Nanobody edits against a SnoaL-like domain-containing protein

The starting design was a nanobody (VHH) that sat with all three CDR loops against a SnoaL-like domain-containing protein from Nocardiaceae, covering a largely helical patch and the strands beside it. All structures and outcomes described here were computed with a structural model and, though plausible, have not been checked by measurement.

Target sequence, possibly one domain of the protein: MDEYASISQFISRAVYGMDHQRADIVLEAWAEDGHFTFNLDGAELRRAEGRETIVGRLSAGWAKPIGTSRHIVTNLWVEEVDDVSAVAVYYLTLASGRAQPPAIRATGCYRDRLVRHGETWRWQERTLELDGPL

Starting nanobody sequence: QVQLVESGGGLVQPGGSLRLSCAASGIDFKNAGVGWYRQAPGKQRELVARSVVFSDDYYADSVKGRFTISRDNDKSTVYLQMNSLKPEDTAVYYCNIIYFNSRKGTVDESWGQGTQVTVSS

Numbering is sequential along each chain and follows no antibody scheme. In CDR1, binder N31 lay against target T53 and R57 and hydrogen bonded to the arginine. In CDR2, binder V52 met target A60, binder V53 met target R57, and binder F54 nestled among target F38, R46, A48, R57 and L58. Binder S55 and D56 both engaged target R46 and L134. In CDR3, binder F100 rested on target L27 and V55, binder S102 on target E52, and binder V107 on target S59 and W62. Each design was made by editing the best nanobody so far, called the parent sequence, and was compared with it.

The first design combined N31Y and D56E and was predicted to be damaging. Tyrosine kept the hydrogen bond to target R57 but no longer rested on target T53. Glutamate lost both the salt bridge to target R46 and the backbone hydrogen bond to target L134 that aspartate had made. Its charge was the same, so the extra length may have spoiled the geometry, but neither edit was tested alone. The parent sequence stayed as it was.

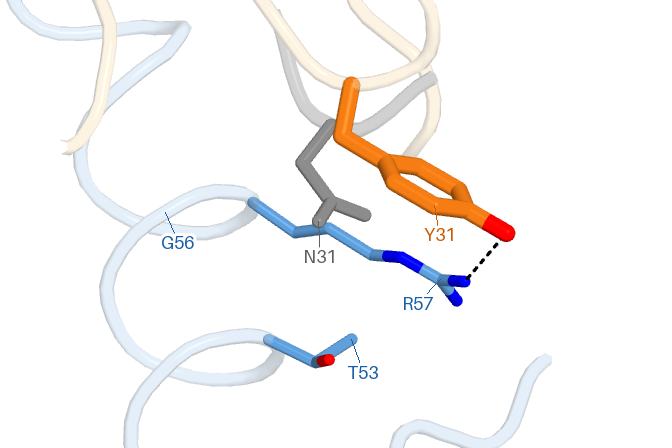
N31Y beside target T53, G56 and R57, with the old side chain in gray, the new one in orange and target residues in blue. These views use one predicted model apiece and draw its polar contacts as dashes; the text follows the consensus of the predictions, so the two can differ.

G33P, in CDR1, was predicted to be severely damaging. The glycine had only grazed target A60, yet with proline the nanobody could not be placed reliably on the target. Proline adds bulk and restricts the backbone, and either could have disturbed the loop.

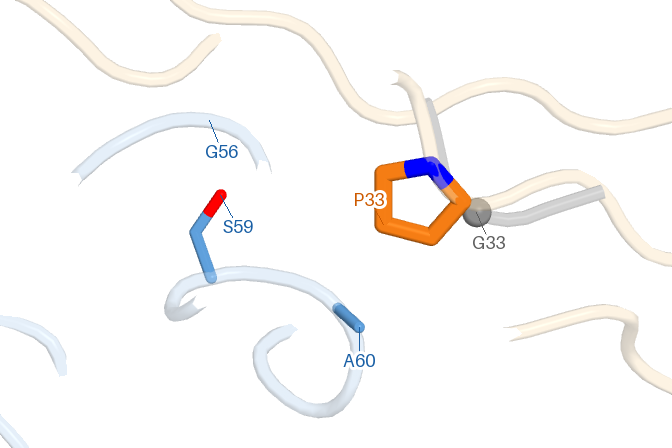
G33P with target G56, S59 and A60.

Together, V53L and F54H in CDR2 were predicted to be damaging. Valine had leaned on target R57 and hydrogen bonded through its backbone to target R46, whereas leucine hardly reached either. Histidine stayed against target R46 and bonded to the backbone of target R57, but gave up the hydrophobic contacts with target F38, A48 and L58. The salt bridge from binder D56 also disappeared. A polar ring may suit this pocket poorly, although the leucine could share the blame.

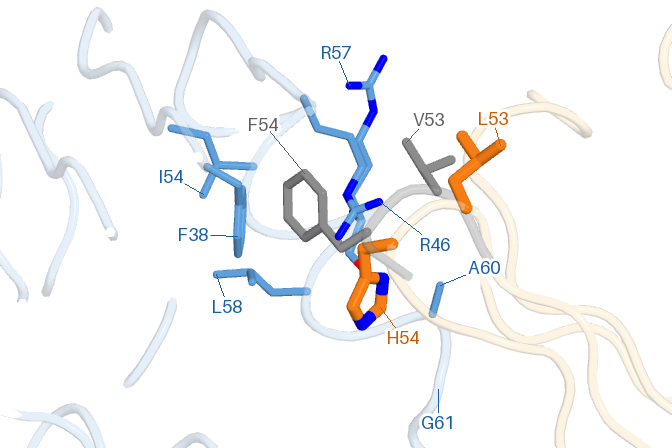
V53L and F54H among target F38, R46, R57, L58 and A60.

In CDR3, I98G was predicted to be damaging. Isoleucine had lightly brushed target S59, A60 and W62, and glycine made no lasting contact. Such faint contacts explain little, so the cost may have come from a looser loop.

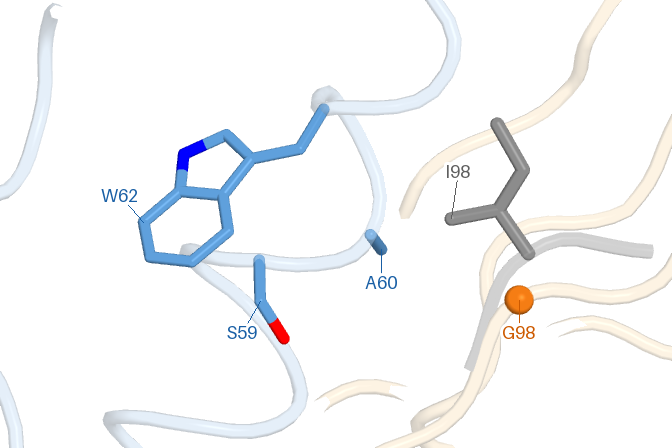
I98G with target S59, A60 and W62.

S55N was predicted to be tolerated, with no clear change. Serine had rested on target L134 and made a backbone hydrogen bond to target R46, while asparagine only skimmed both. Those contacts therefore seemed dispensable. The edit was not carried forward.

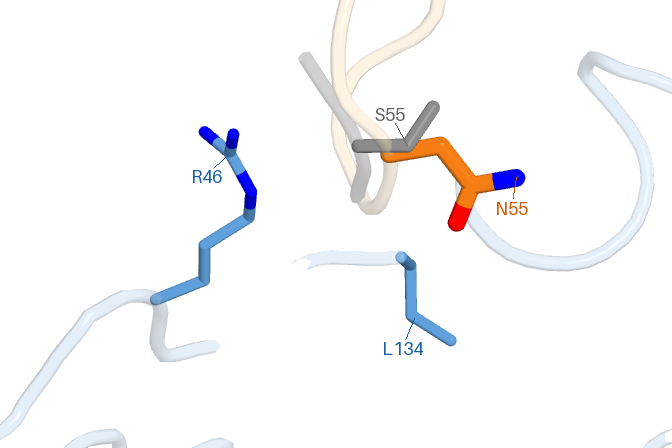
S55N with target R46 and L134.

A design carrying G33L and V107Q was predicted to be severely damaging. Glycine had sat just within reach of target A60, and valine had lain on target S59 and W62. The edited nanobody had no dependable placement, so new contacts could not be read. Crowding at binder position 33 and a polar group beside the target tryptophan were both possible causes.

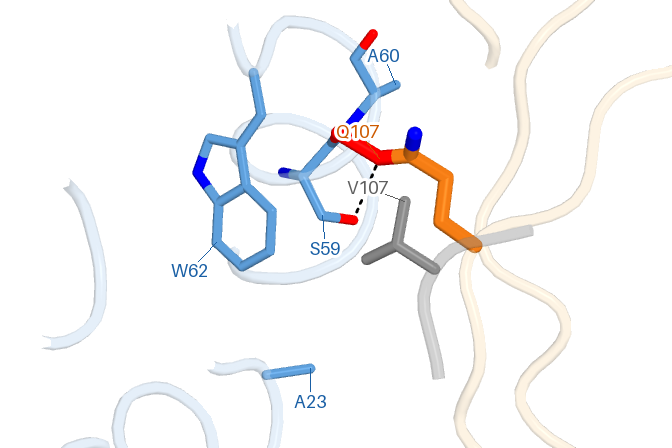
V107Q with target A23, S59, A60 and W62.

On its own, G33N was predicted to be severely damaging. The light touch on target A60 gave way to an uncertain complex. Asparagine can adopt some of the backbone angles that glycine favors, so the result suggested that there was little room for a side chain.

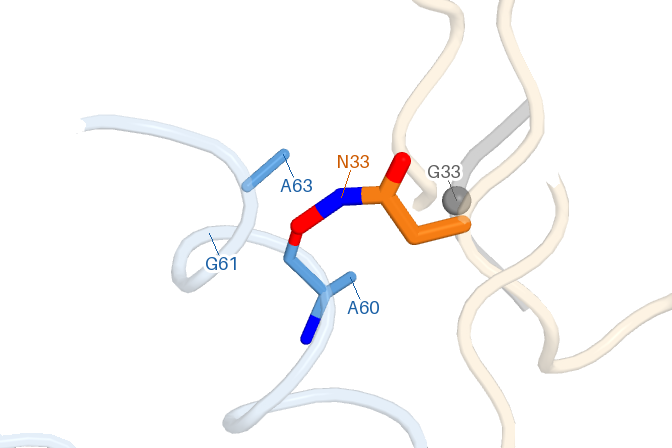
G33N with target A60, G61 and A63.

The next design, G33E, was predicted to be severely damaging. With a long, charged side chain replacing the glycine near target A60, the model found no convincing way to seat the nanobody. Burying a carboxylate without a partner could have added to any crowding.

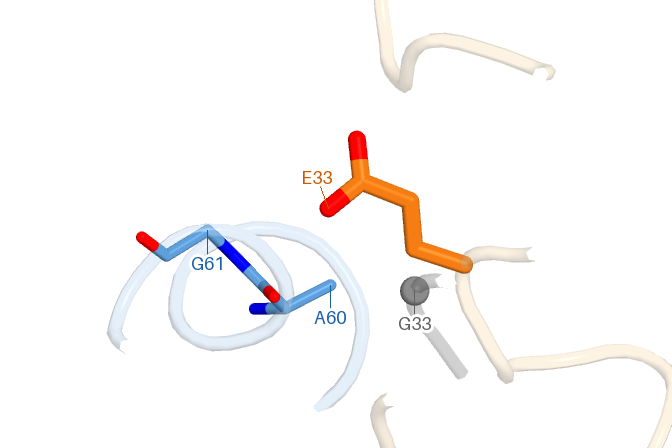
G33E with target A60 and G61.

G33D, with the shorter acid, was predicted to be severely damaging, and it too left the complex unresolved. Rigid, hydrophobic, polar and acidic replacements had now all fared alike, though leucine was tried only in a pair. The simplest inference was that this position near target A60 needed the small size or backbone freedom of glycine.

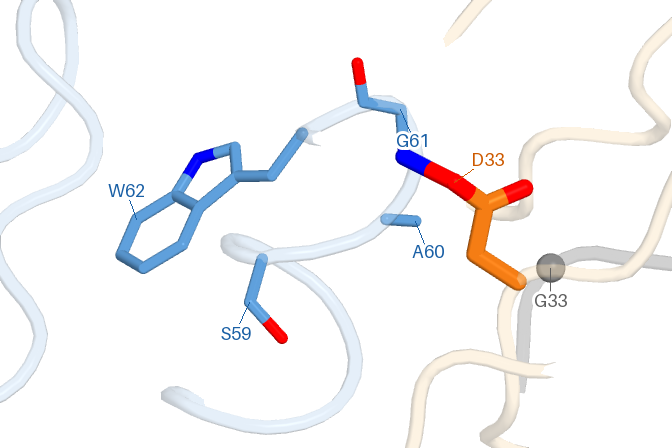
G33D with target S59, A60, G61 and W62.

Pairing S55Q with F100Q was predicted to be damaging. Binder Q55 kept the backbone hydrogen bond to target R46 but left target L134. Binder Q100 stayed on target V55, reached target G56, and hydrogen bonded to that residue's backbone and to target E52, but lost target L27. New hydrogen bonds must pay for displacing water and may not have made up for the lost hydrophobic contact, although the two edits were not separated.

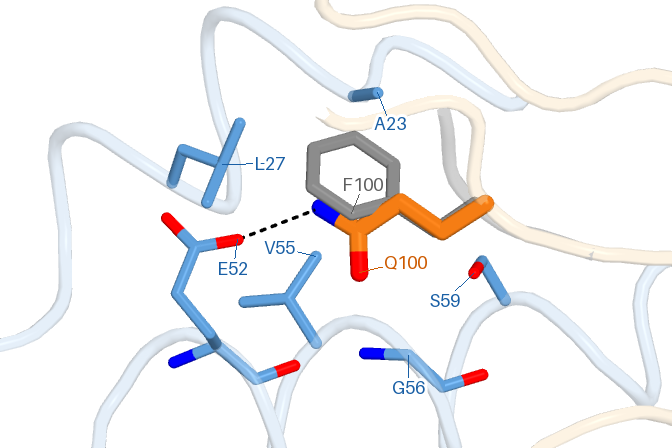
F100Q with target L27, E52, V55 and G56.

N31W with F100T was predicted to be severely damaging. The original residues had held target T53 and R57 from CDR1 and target L27 and V55 from CDR3, and after the edits no trustworthy arrangement emerged. Tryptophan may have been too bulky, or threonine too short and polar. The starting design remained the parent sequence.

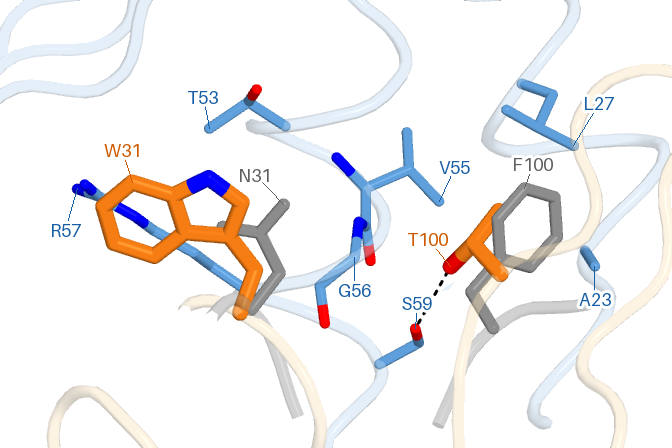
N31W and F100T with target L27, T53, V55, G56 and R57.

The combination of V52P and F100L was predicted to be advantageous. Proline only brushed target A60 and G61, where valine had pressed on A60. Leucine kept the contacts of phenylalanine with target L27 and V55 and added target G56. Elsewhere, binder V53 gained contact with target A60, binder I98 with target W62, and binder S102 with target L27. A smaller hydrophobic side chain may have let the loops settle closer to the helices, and proline may have shaped CDR2, but the credit could not be divided. Both edits entered the parent sequence.

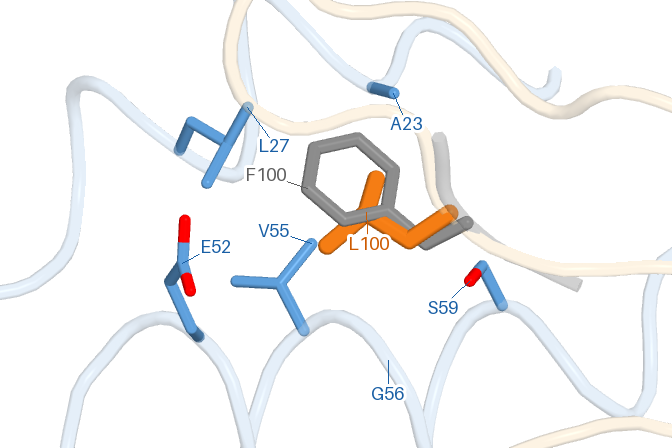
F100L with target L27, E52, V55 and G56.

F54L was predicted to be tolerated, leaving the design about level with the parent sequence. Leucine retained the contacts with target F38, R46, R57 and L58 and lost only target A48. Taken with the earlier histidine design, this suggested that the pocket favored hydrophobic bulk and did not require a ring. The parent sequence kept phenylalanine.

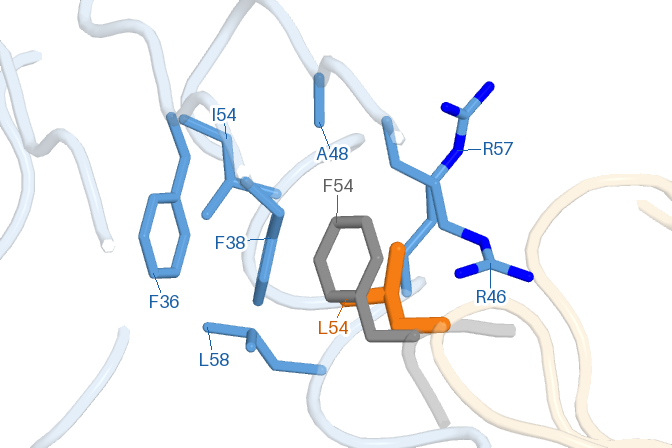
F54L among target F38, R46, A48, R57 and L58.

At the start of CDR2, R50Y was predicted to be advantageous. Arginine had scarcely reached target A60 and A63. Tyrosine hydrogen bonded to the backbone of target A60 and lay against target A63 and I66, in the loop after the helix. The framework joined in as well: binder Y37 hydrogen bonded to the backbone of target K64, and binder L47 met target P65 and I66. This stretch offers nonpolar side chains and exposed backbone, which probably suited a ring tipped with a hydroxyl better than a flexible cation. R50Y was carried forward into the parent sequence.

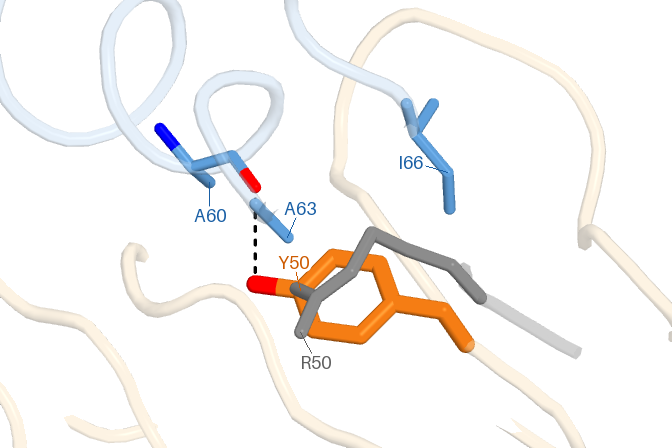
R50Y with target A60, A63 and I66.

S55E and S102A together were predicted to be tolerated, with no net change. Glutamate exchanged the contact with target L134 for a salt bridge to target R105. Alanine stayed against target L27 and E52 but lacked the hydroxyl that had bonded to E52. Either the gain and loss cancelled or neither mattered much, as is common for exposed polar contacts. Neither edit was kept.

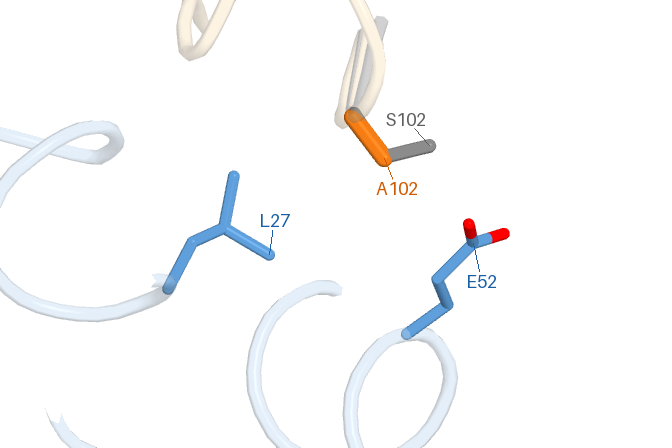
S102A with target L27 and E52.

The design with Y58V and T106F was predicted to be damaging. Tyrosine had rested on target I66, which the shorter valine hardly reached, while binder position 106 only grazed target A23 before and after. Binder P52 picked up target I66, but binder L47 lost it, binder Y37 lost its bond to target K64, and binder V53 left target A60. The pattern pointed to weaker support around the target loop, though an effect of T106F could not be excluded. The parent sequence was unchanged.

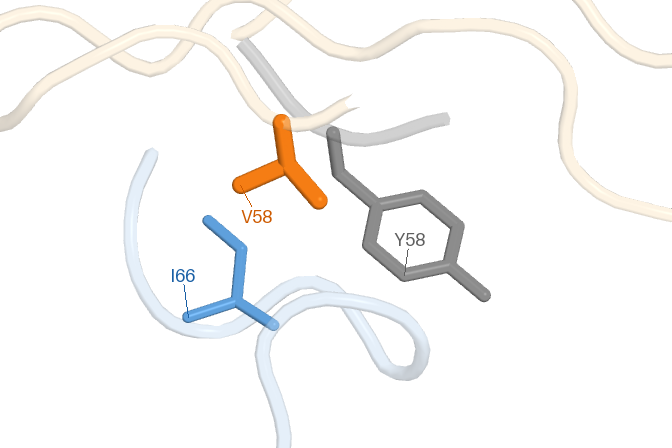
Y58V with target I66.

In CDR3, L100A plus G105R was predicted to be severely damaging. Alanine reached only target V55, where leucine had also covered target L27 and G56. Arginine lay on target L27 but lost the backbone hydrogen bond that glycine had made with target D24. Binder V107 gained target S59, but binder Y50 lost its bond to target A60, and binder I98 came away from target A60 and W62. Either edit could have shifted the loop and unsettled its neighbors, and neither was kept.

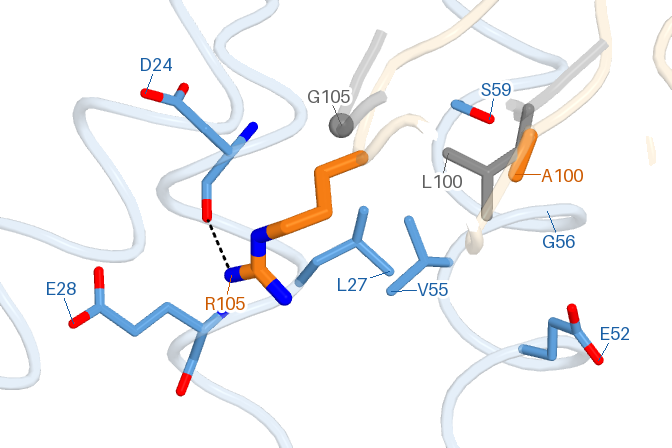
L100A and G105R with target D24, L27, V55 and G56.

The best design overall carried R50Y, V52P and F100L. It was predicted to be far better than the starting design, and its interface was modelled with confidence.

Final nanobody sequence: QVQLVESGGGLVQPGGSLRLSCAASGIDFKNAGVGWYRQAPGKQRELVAYSPVFSDDYYADSVKGRFTISRDNDKSTVYLQMNSLKPEDTAVYYCNIIYLNSRKGTVDESWGQGTQVTVSS

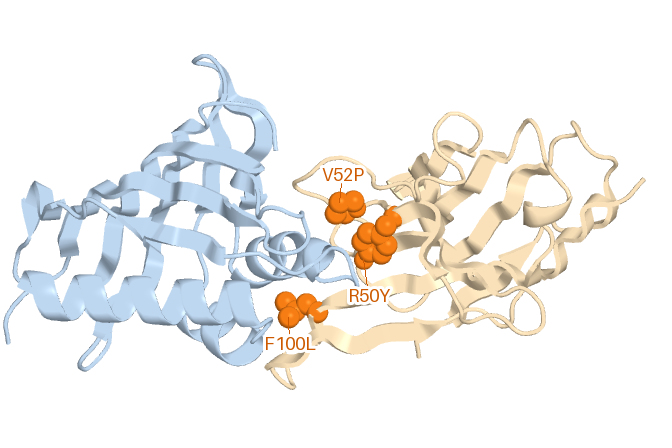
The whole final complex, with the target in pale blue, the binder in pale orange and the side chains changed by R50Y, V52P and F100L as orange spheres.

Overall, the predictions favored hydrophobic coverage of the target helices, extended onto the adjoining loop. At binder position 100 they favored a medium-sized hydrophobic side chain against target L27, V55 and G56, with leucine doing best in the company of binder P52. At binder position 54, either phenylalanine or leucine served beside target F38, R46, R57 and L58. Tyrosine at binder position 50 was the one gain traced to a single edit, and it engaged the target stretch from A60 to I66 together with binder Y37, L47 and Y58.

The predictions also favored keeping binder G33 and I98 and, on the weaker evidence of paired edits, binder N31 against target R57 and binder G105 against target D24. Binder position 55 was more forgiving, as perhaps was position 102. They argued against replacing the glycine at binder position 33, and against designs that put polar side chains at binder positions 54 or 100 or much smaller ones at 58, 98 or 100, even where new hydrogen bonds appeared in return.